The target is an SMI1/KNR4 family protein from Paramormyrops kingsleyae, possibly a single domain of it: MIFNFIWQNKLLFTDSKELPKLVKKYNGLEIKLKEPKGYAVRITDLNGTVYWGRDEMLESWSELYLPESTEMVVIGAIDNFPSLAEGLQLIVLVDSQGKVYFYENEVLHLIAESLEDFFEEGAKSPPIKSYEYGQCL

The starting design is an 87-residue minibinder: MSLKERLFEQLKELFKIFKDELDEKVEEAEIMLESFYEAVKKAHKKIDDPEIERILRIVKIMRKRFKHHKKEFYKRKGEEEGGGGGN

In silico complex, binder last:
């Protein structure tokens, strides 16, 4: 409870270059989402996800899905999301402009315009926009 | 068609294969990717063009992701064959 309150307040005033430090500091914290209902983001960097040790995924998310390249930061994962397969994990990413994305099944979904919107209102459903692998072209 | 336009069209073709047909054509996809990578490197050495630099950057990332995919593909293929042979 108190860590969720602190985390949300810190996010309101943290720019994107400070975000990796915040993620490291609060690693393992679970933050309930308004949408999708019944799920929480577990705060983690890449190494707490199914993509641990795969730094090429960060390069791929930054360069191969969006029409313009952008730095991407992993801020967490949603575990056991019943999208396509059992045990599927949604990766939660933030770009250099503070926009928030879910990644699953080779699709990058823009689901919030800011971290504040994401943690206050949850993920947009349907996504604002979706980008497939190679859609950078 | 200019060199740059040709490289873009070839890169689009590679993405289609890698998105839709990769497990069906893993060896062909590897040959195509590596051949394209060599062509883009040569173009980059000859031509100072930010679009060619971007293509090279994209291909390098594709190669890193493919390396992982190839490892997992043959691991899964070995598990399917070995798992059946285990009984």
């Amino acid at each position: 409870m108190i860590f969720n309150f602190i985390w949300q307040n810190k996010l309101l005033f943290t720019d994107s270059k400070e975000l990796p430090k915040l993620v490291k500091k609060y690693n393992g914290l679970e933050i309930k989402l308004k949408e999708p209902k019944g799920y929480a983001v577990r705060i983690t960097d890449l190494n707490g996800t199914v993509y641990w040790g795969r730094d090429e995924m960060l390069e791929s998310w930054s360069e191969l899905y969006l029409p313009e390249s952008t730095e991407m930061v992993v801020i967490g994962a949603i575990d056991n999301f019943p999208s396509l397969a059992e045990g599927l994990q949604l990766i939660v990413l933030v770009d250099s402009q503070g926009k928030v994305y879910f990644y699953e099944n080779e699709v990058l979904h823009l689901i919030a315009e800011s971290l504040e919107d994401f943690f206050e209102e949850g993920a947009k459903s349907p996504p604002i926009k979706s980008y497939e692998y190679g859609q950078c072209l | 068609m200019s060199l740059k336009e040709r490289l873009f069209e070839q890169l689009k073709e590679l993405f289609k294969i890698f998105k839709d047909e990769l497990d069906e054509k893993v060896e062909e996809a590897e040959i195509m990717l590596e051949s394209f990578y060599e062509a883009v490197k040569k173009a980059h050495k000859k031509i100072d063009d930010p679009e060619i630099e971007r293509i090279l950057r994209i291909v390098k990332i594709m190669r890193k992701r493919f390396k992982h995919h190839k490892k997992e593909f043959y691991k899964r293929k070995g598990e399917e064959e070995g798992g059946g042979g285990g009984n």

The site combines an acidic helical stretch of the target (E56, M57, E59, S60, E63), neighbouring loop residues such as R54, L64, Y65 and E106, and the end of the chain, from E132 to L137. Binder helix 1 faces that chain end, while helix 3 lies along the acidic stretch. Every structure and outcome here is a prediction, with no binding measurement behind it. Each candidate is compared with the parent sequence, the best design up to that point.

## Candidate 1

L11F with R65H comes out behind in the prediction. In the parent sequence, binder L11 rests against target L137. Binder R65 lies along target M57, S60 and Y133, hydrogen-bonds to S60 and Y65, and forms a salt bridge with E106. Histidine is shorter and mostly neutral, so it probably cannot maintain this network, but no reliable pose emerges to check.

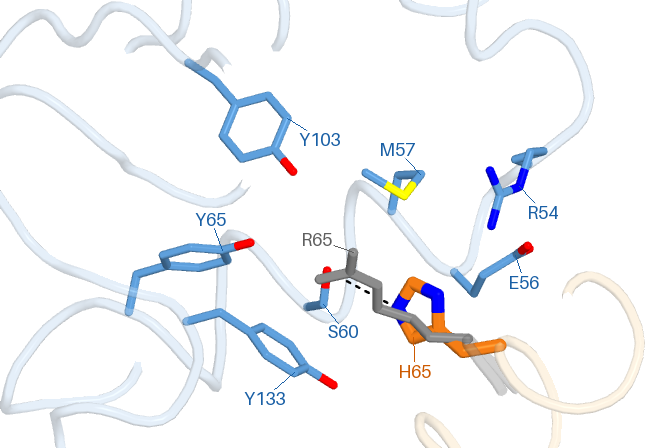
R65H near target M57, S60 and Y133, with the old side chain gray, the new one orange and target residues blue. Dashes in these pictures mark polar contacts in a single prediction; the discussion ignores those that don't recur across predictions.

## Candidate 2

Pairing K19I with R65H gives a large predicted loss. K19, on binder helix 1, forms a salt bridge with target E132, which isoleucine cannot do. The binder's placement is uncertain, but giving up charged partners for both E132 and E106 is a plausible cause.

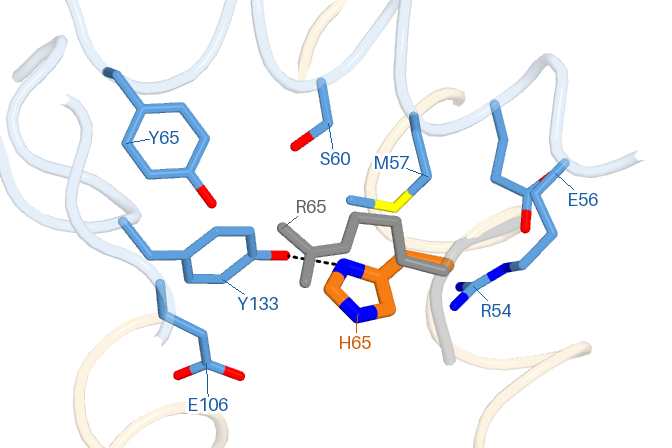
R65H with target S60, Y65, E106 and Y133.

## Candidate 3

With F15Q, K19H, I61S and R65T, computed binding goes down sharply. Binder F15 normally nestles among target L64, Y133, G134, C136 and L137, and binder I61 covers E59, S60, E63 and L64. Polar replacements would thin both hydrophobic contacts while two salt bridges also go. No dependable complex is modelled.

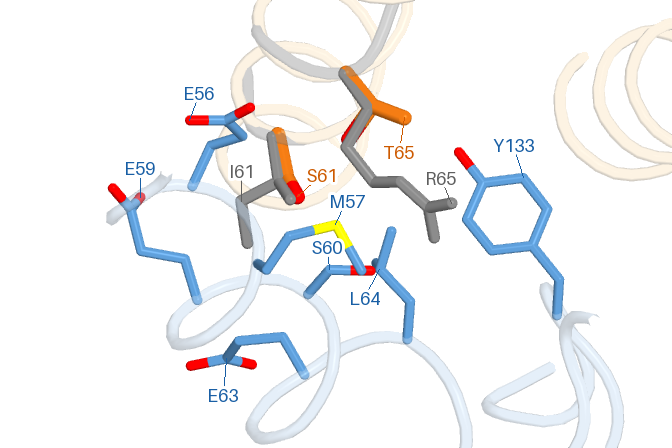
R65T and I61S laid onto the parent's pose, near target M57, S60, E63 and L64.

## Candidate 4

F8L, F15M, R57W and R65Y together are expected to hurt badly. Both phenylalanines touch target L137 in the parent sequence, and the arginines pair with target E63 and E106. The replacements offer bulk but no positive charge for this acidic surface. With the pose unresolved, the blame cannot be divided.

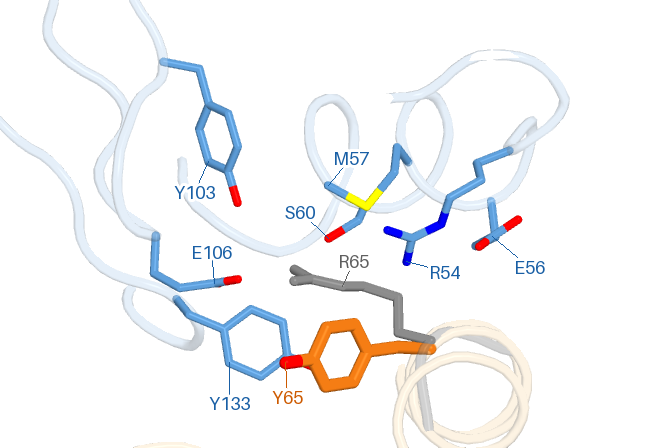
R65Y superposed on the parent's pose, beside target M57, S60, E106 and Y133.

## Candidate 5

The combination of F15L and K64I falls far behind in the prediction. Leucine lacks the broad ring that F15 lays against the target's chain end, and isoleucine cannot replace the salt bridge from binder K64 to target E59. Either could matter, and there is no trustworthy pose to consult.

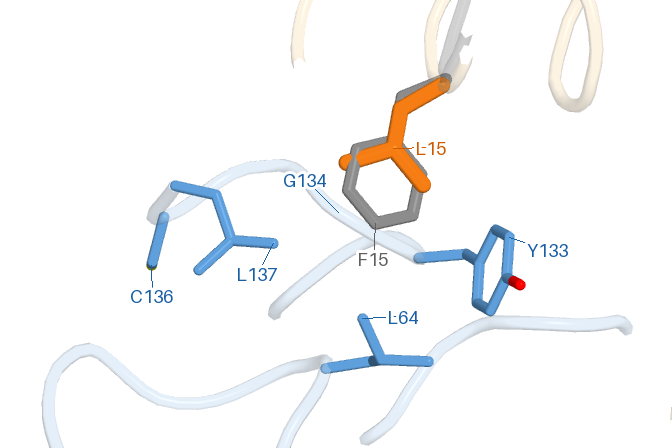
F15L among target L64, Y133, G134, C136 and L137.

## Candidate 6

R54F alone brings a large predicted loss. Binder R54, on helix 3, donates a hydrogen bond to the backbone of target C136. A phenyl ring has no donor and no charge, and the binder no longer finds a convincing placement. I infer that this polar contact helps hold it in register.

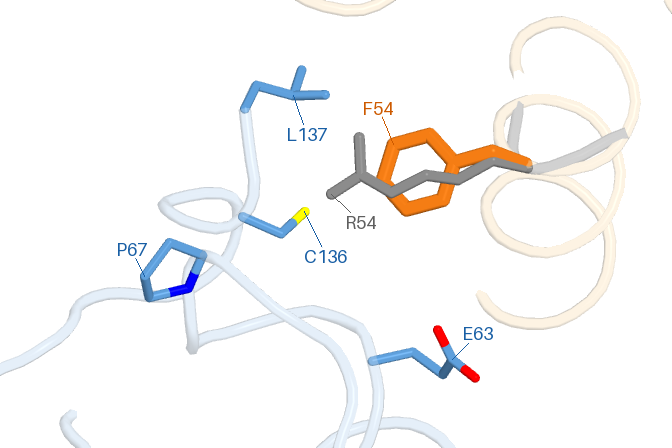
Binder R54F laid onto the parent's pose, near target E63, P67, C136 and L137.

## Candidate 7

R65Y by itself is expected to hurt. Tyrosine can pack and hydrogen-bond, but cannot supply the salt bridge to target E106, and the pose becomes uncertain. This isolates position 65: arginine is preferred even with the like charge of target R54 nearby, probably because it combines reach, charge and hydrogen bonding.

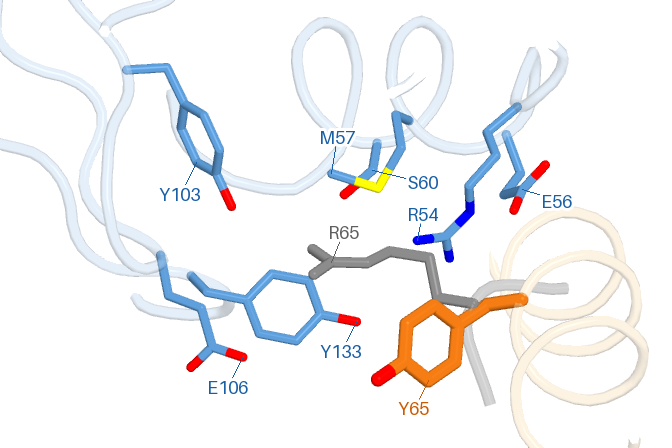
R65Y with target R54, M57, S60, E106 and Y133.

## Candidate 8

E13R, I58M, H68Y and G86D together come out ahead in the prediction. Binder I58 reaches only target L64, whereas the longer, flexible M58 also meets C136 and L137. Binder Y68 still lies against target R54, though without the histidine's hydrogen bond, and binder R54 gains a hydrogen bond to the backbone of target P67. Positions 13 and 86 make no lasting target contact. Wider hydrophobic coverage by M58 is an attractive explanation, but it is not tested alone. All four changes enter the parent sequence.

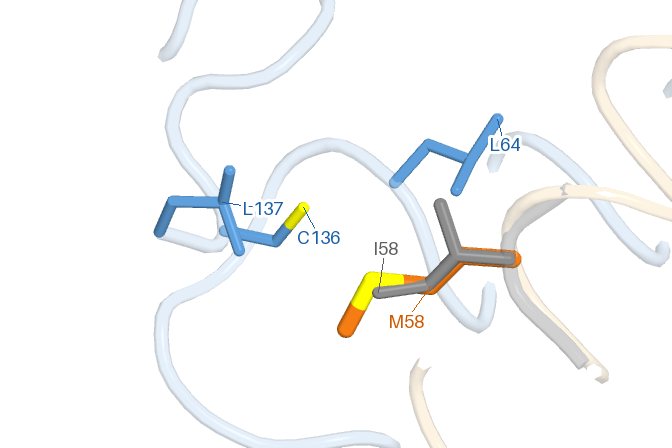
I58M beside target L64, C136 and L137.

## Candidate 9

Computed binding goes down with L11F alone. The new ring touches target L137 just as leucine does, but binder F15, one helical turn away, loses contact with target C136. The extra bulk may disturb its neighbour's fit.

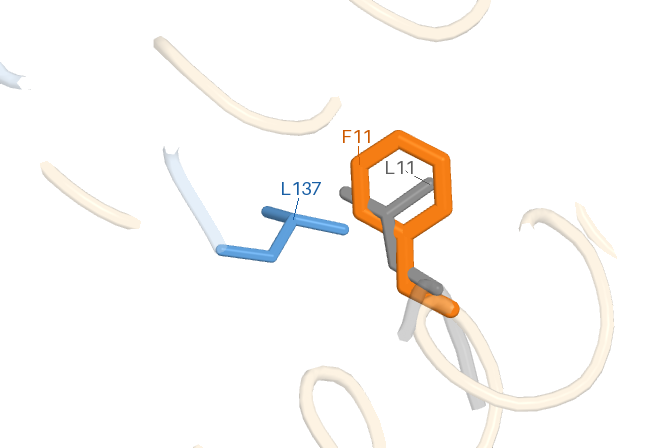
L11F next to target L137.

## Candidate 10

For K12S, F18Y, K19L and I61M, the predicted loss is large. In the parent sequence, binder K12 leans on target L137, F18 grazes Y133, K19 pairs with E132 and I61 sits on the acidic helix. Serine shortens the first contact and leucine removes the charge pair, but without a reliable pose no single change can be blamed.

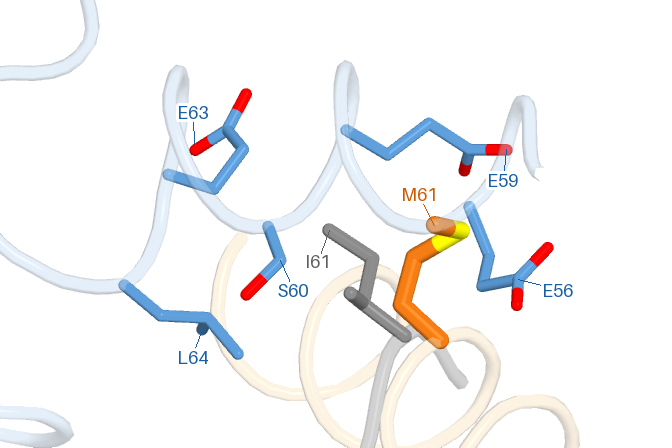
I61M placed on the parent's pose, near target E59, S60, E63 and L64.

## Candidate 11

K42E leaves computed binding about level. Neither residue at this helix 2 position engages the target, which probably explains why reversing the charge matters so little. The parent sequence keeps K42.

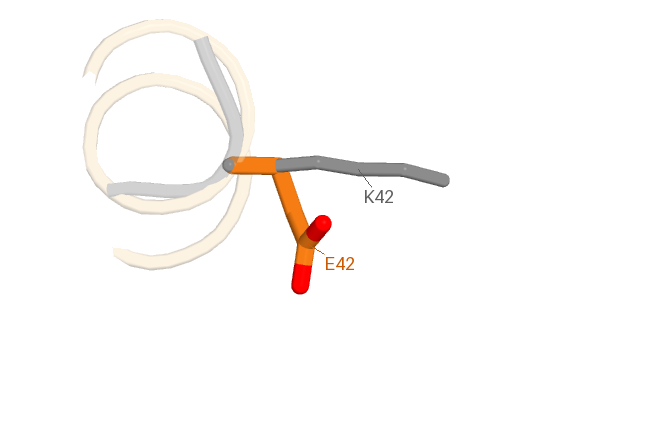
K42E, with no target residue near enough to draw.

## Candidate 12

F15H produces a predicted loss. Histidine retains target Y133 and G134 but lets go of L64, C136 and L137, and binder K12 also slips off L137. The smaller, more polar ring seems unable to span the hydrophobic side of this patch.

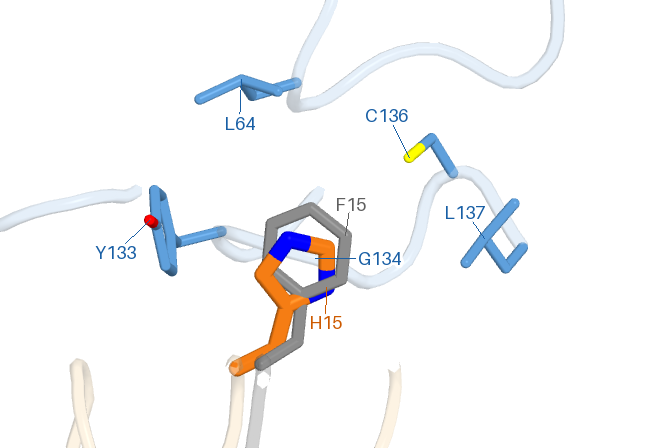
F15H with target L64, Y133, G134, C136 and L137.

## Candidate 13

D20N, I31V, F36L and I61V are expected to help as a set. Only position 61 is in steady contact with the target, and valine covers the same E59, S60, E63 and L64 as isoleucine. Binder F18 now settles against target Y133, and binder M62 against L64. Smaller side chains may let the helices seat more closely, though the credit cannot be assigned. All four are carried forward.

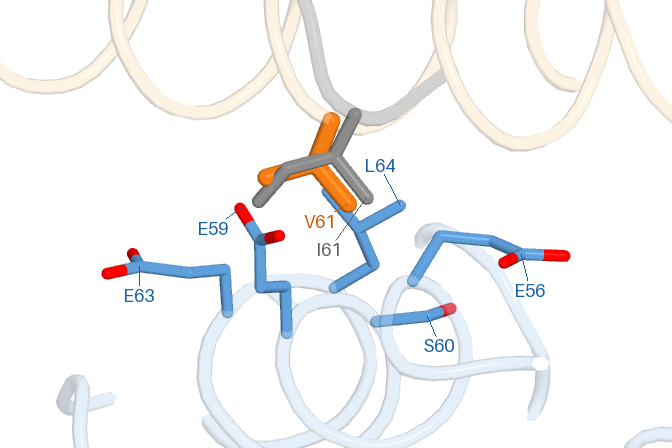
I61V against target E59, S60, E63 and L64.

## Candidate 14

L22P yields a predicted gain. The position lies in the binder loop after helix 1, and neither residue holds a target contact, so the interface does not explain the result. Proline may stiffen the turn. It joins the parent sequence.

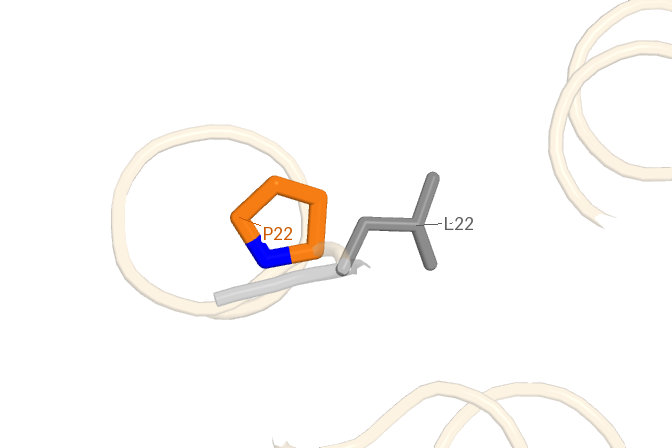
L22P, with no target residue within drawing range.

## Candidate 15

F15Y, V61Q, M62A and R65F send computed binding steeply down. They add a hydroxyl to the ring at the target's chain end, make position 61 polar, trim M62 back from target L64 and remove the charge facing E106. Any of these could contribute, and the model settles on no clear pose.

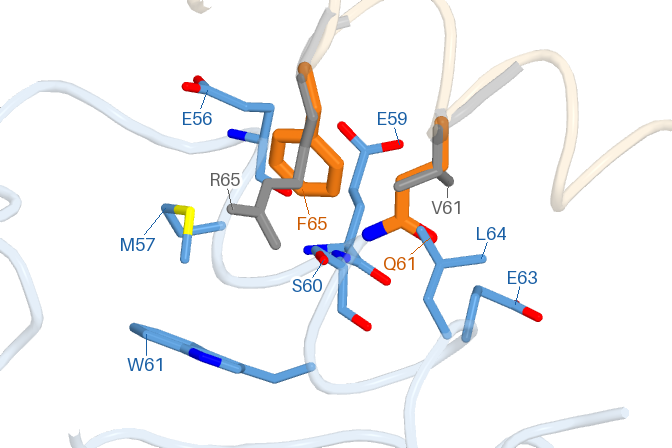
R65F and V61Q overlaid on the parent's pose, near target M57, S60, E63 and L64.

## Candidate 16

R54H, M58Y, R65L and Y68K come out far behind in the prediction, with no credible placement. Losing the arginines likely costs the bonds to target P67 and E106. A rigid tyrosine may also fit poorly where M58 threads between target L64, C136 and L137, and K68 would bring positive charge toward target R54.

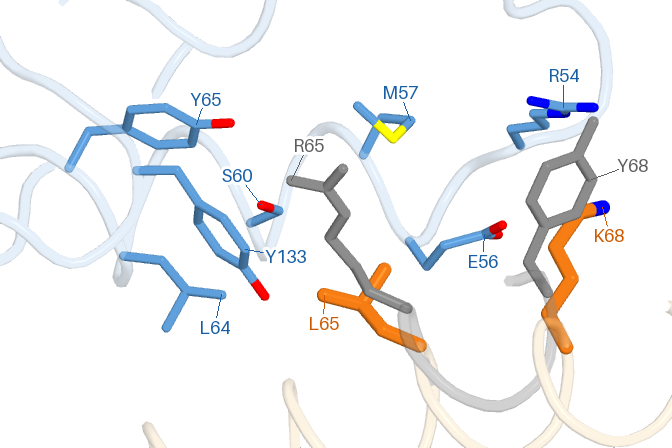
R65L and Y68K near target R54, M57, S60 and Y133.

## Candidate 17

With F8A and Q10R, computed binding goes up. Binder F8 lies against target L137, which alanine only brushes, and position 10 stays clear of the target. Binder M62 also loses target L64, so the contacts do not account for the gain. The ring at position 8 appears dispensable in this setting, and both changes are kept.

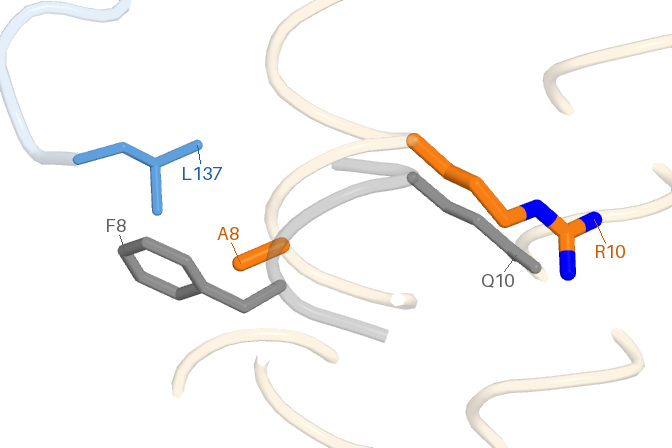
F8A and Q10R, with target L137.

## Candidate 18

L36I makes essentially no predicted difference. This helix 2 position is away from the interface. Binder M62 regains target L64 while F15 loses L64 and C136, a reminder that such contacts can shift without altering the outcome. L36 stays.

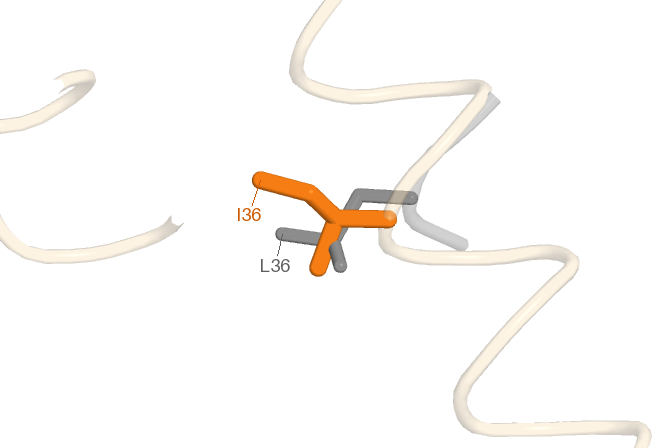
L36I, with no target residue close enough to show.

## Candidate 19

L11K is expected to hurt and is not kept. Lysine still reaches target L137, and binder M62 picks up L64, but both F15 and M58 lose target C136. Since phenylalanine also does worse here, leucine's moderate size and nonpolar tip may best suit this cluster.

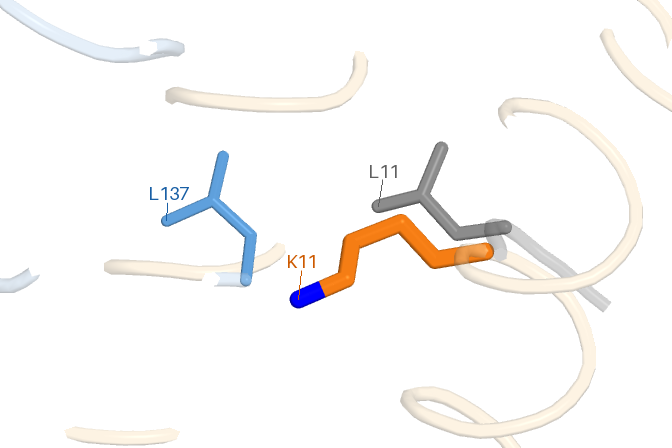
L11K beside target L137.

## What the target wants

The best design overall is candidate 17: MSLKERLAERLKRLFKIFKNEPDEKVEEAEVMLESLYEAVKKAHKKIDDPEIERILRMVKVMRKRFKYHKKEFYKRKGEEEGGGGDN

It carries F8A, Q10R, E13R, D20N, L22P, I31V, F36L, I58M, I61V, H68Y and G86D. It comes out far ahead of the start in the prediction, with a confidently modelled interface.

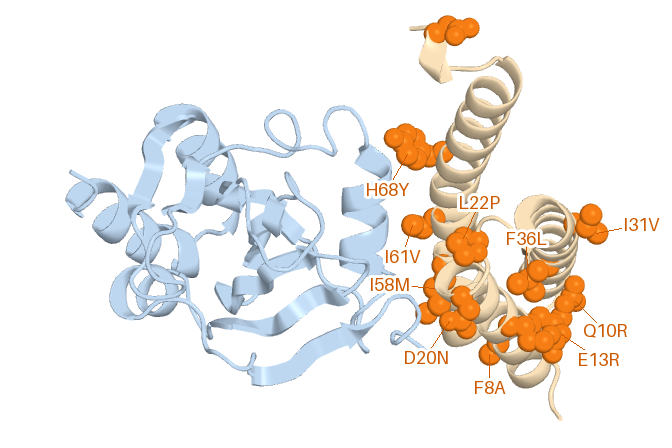
The final complex, with the target pale blue, the binder pale orange and side chains that differ from the start as orange spheres.

The predictions favor a close-fitting hydrophobic cluster over target L64 and Y133 to L137. Binder F15 is its centre, joined by L11, M58 and the stem of K12. A compact nonpolar residue such as V61 suits the face of the target's helix, and Y68 lies against target R54.

Around this cluster they favor long, positive side chains. Single changes support arginine at binder position 65, reaching target S60, Y65 and E106, and at position 54, bonding to the target backbone. Binder K19, R57 and K64 pair with target E132, E63 and E59, respectively, although their replacements are tested only alongside other changes.

The changes to avoid, on these predictions, are trading those charges for aromatic or aliphatic groups, making position 15 smaller or more polar, and putting a ring or a charge at position 11. There is more freedom at position 8 and away from the interface, where proline in the loop at position 22 is expected to help.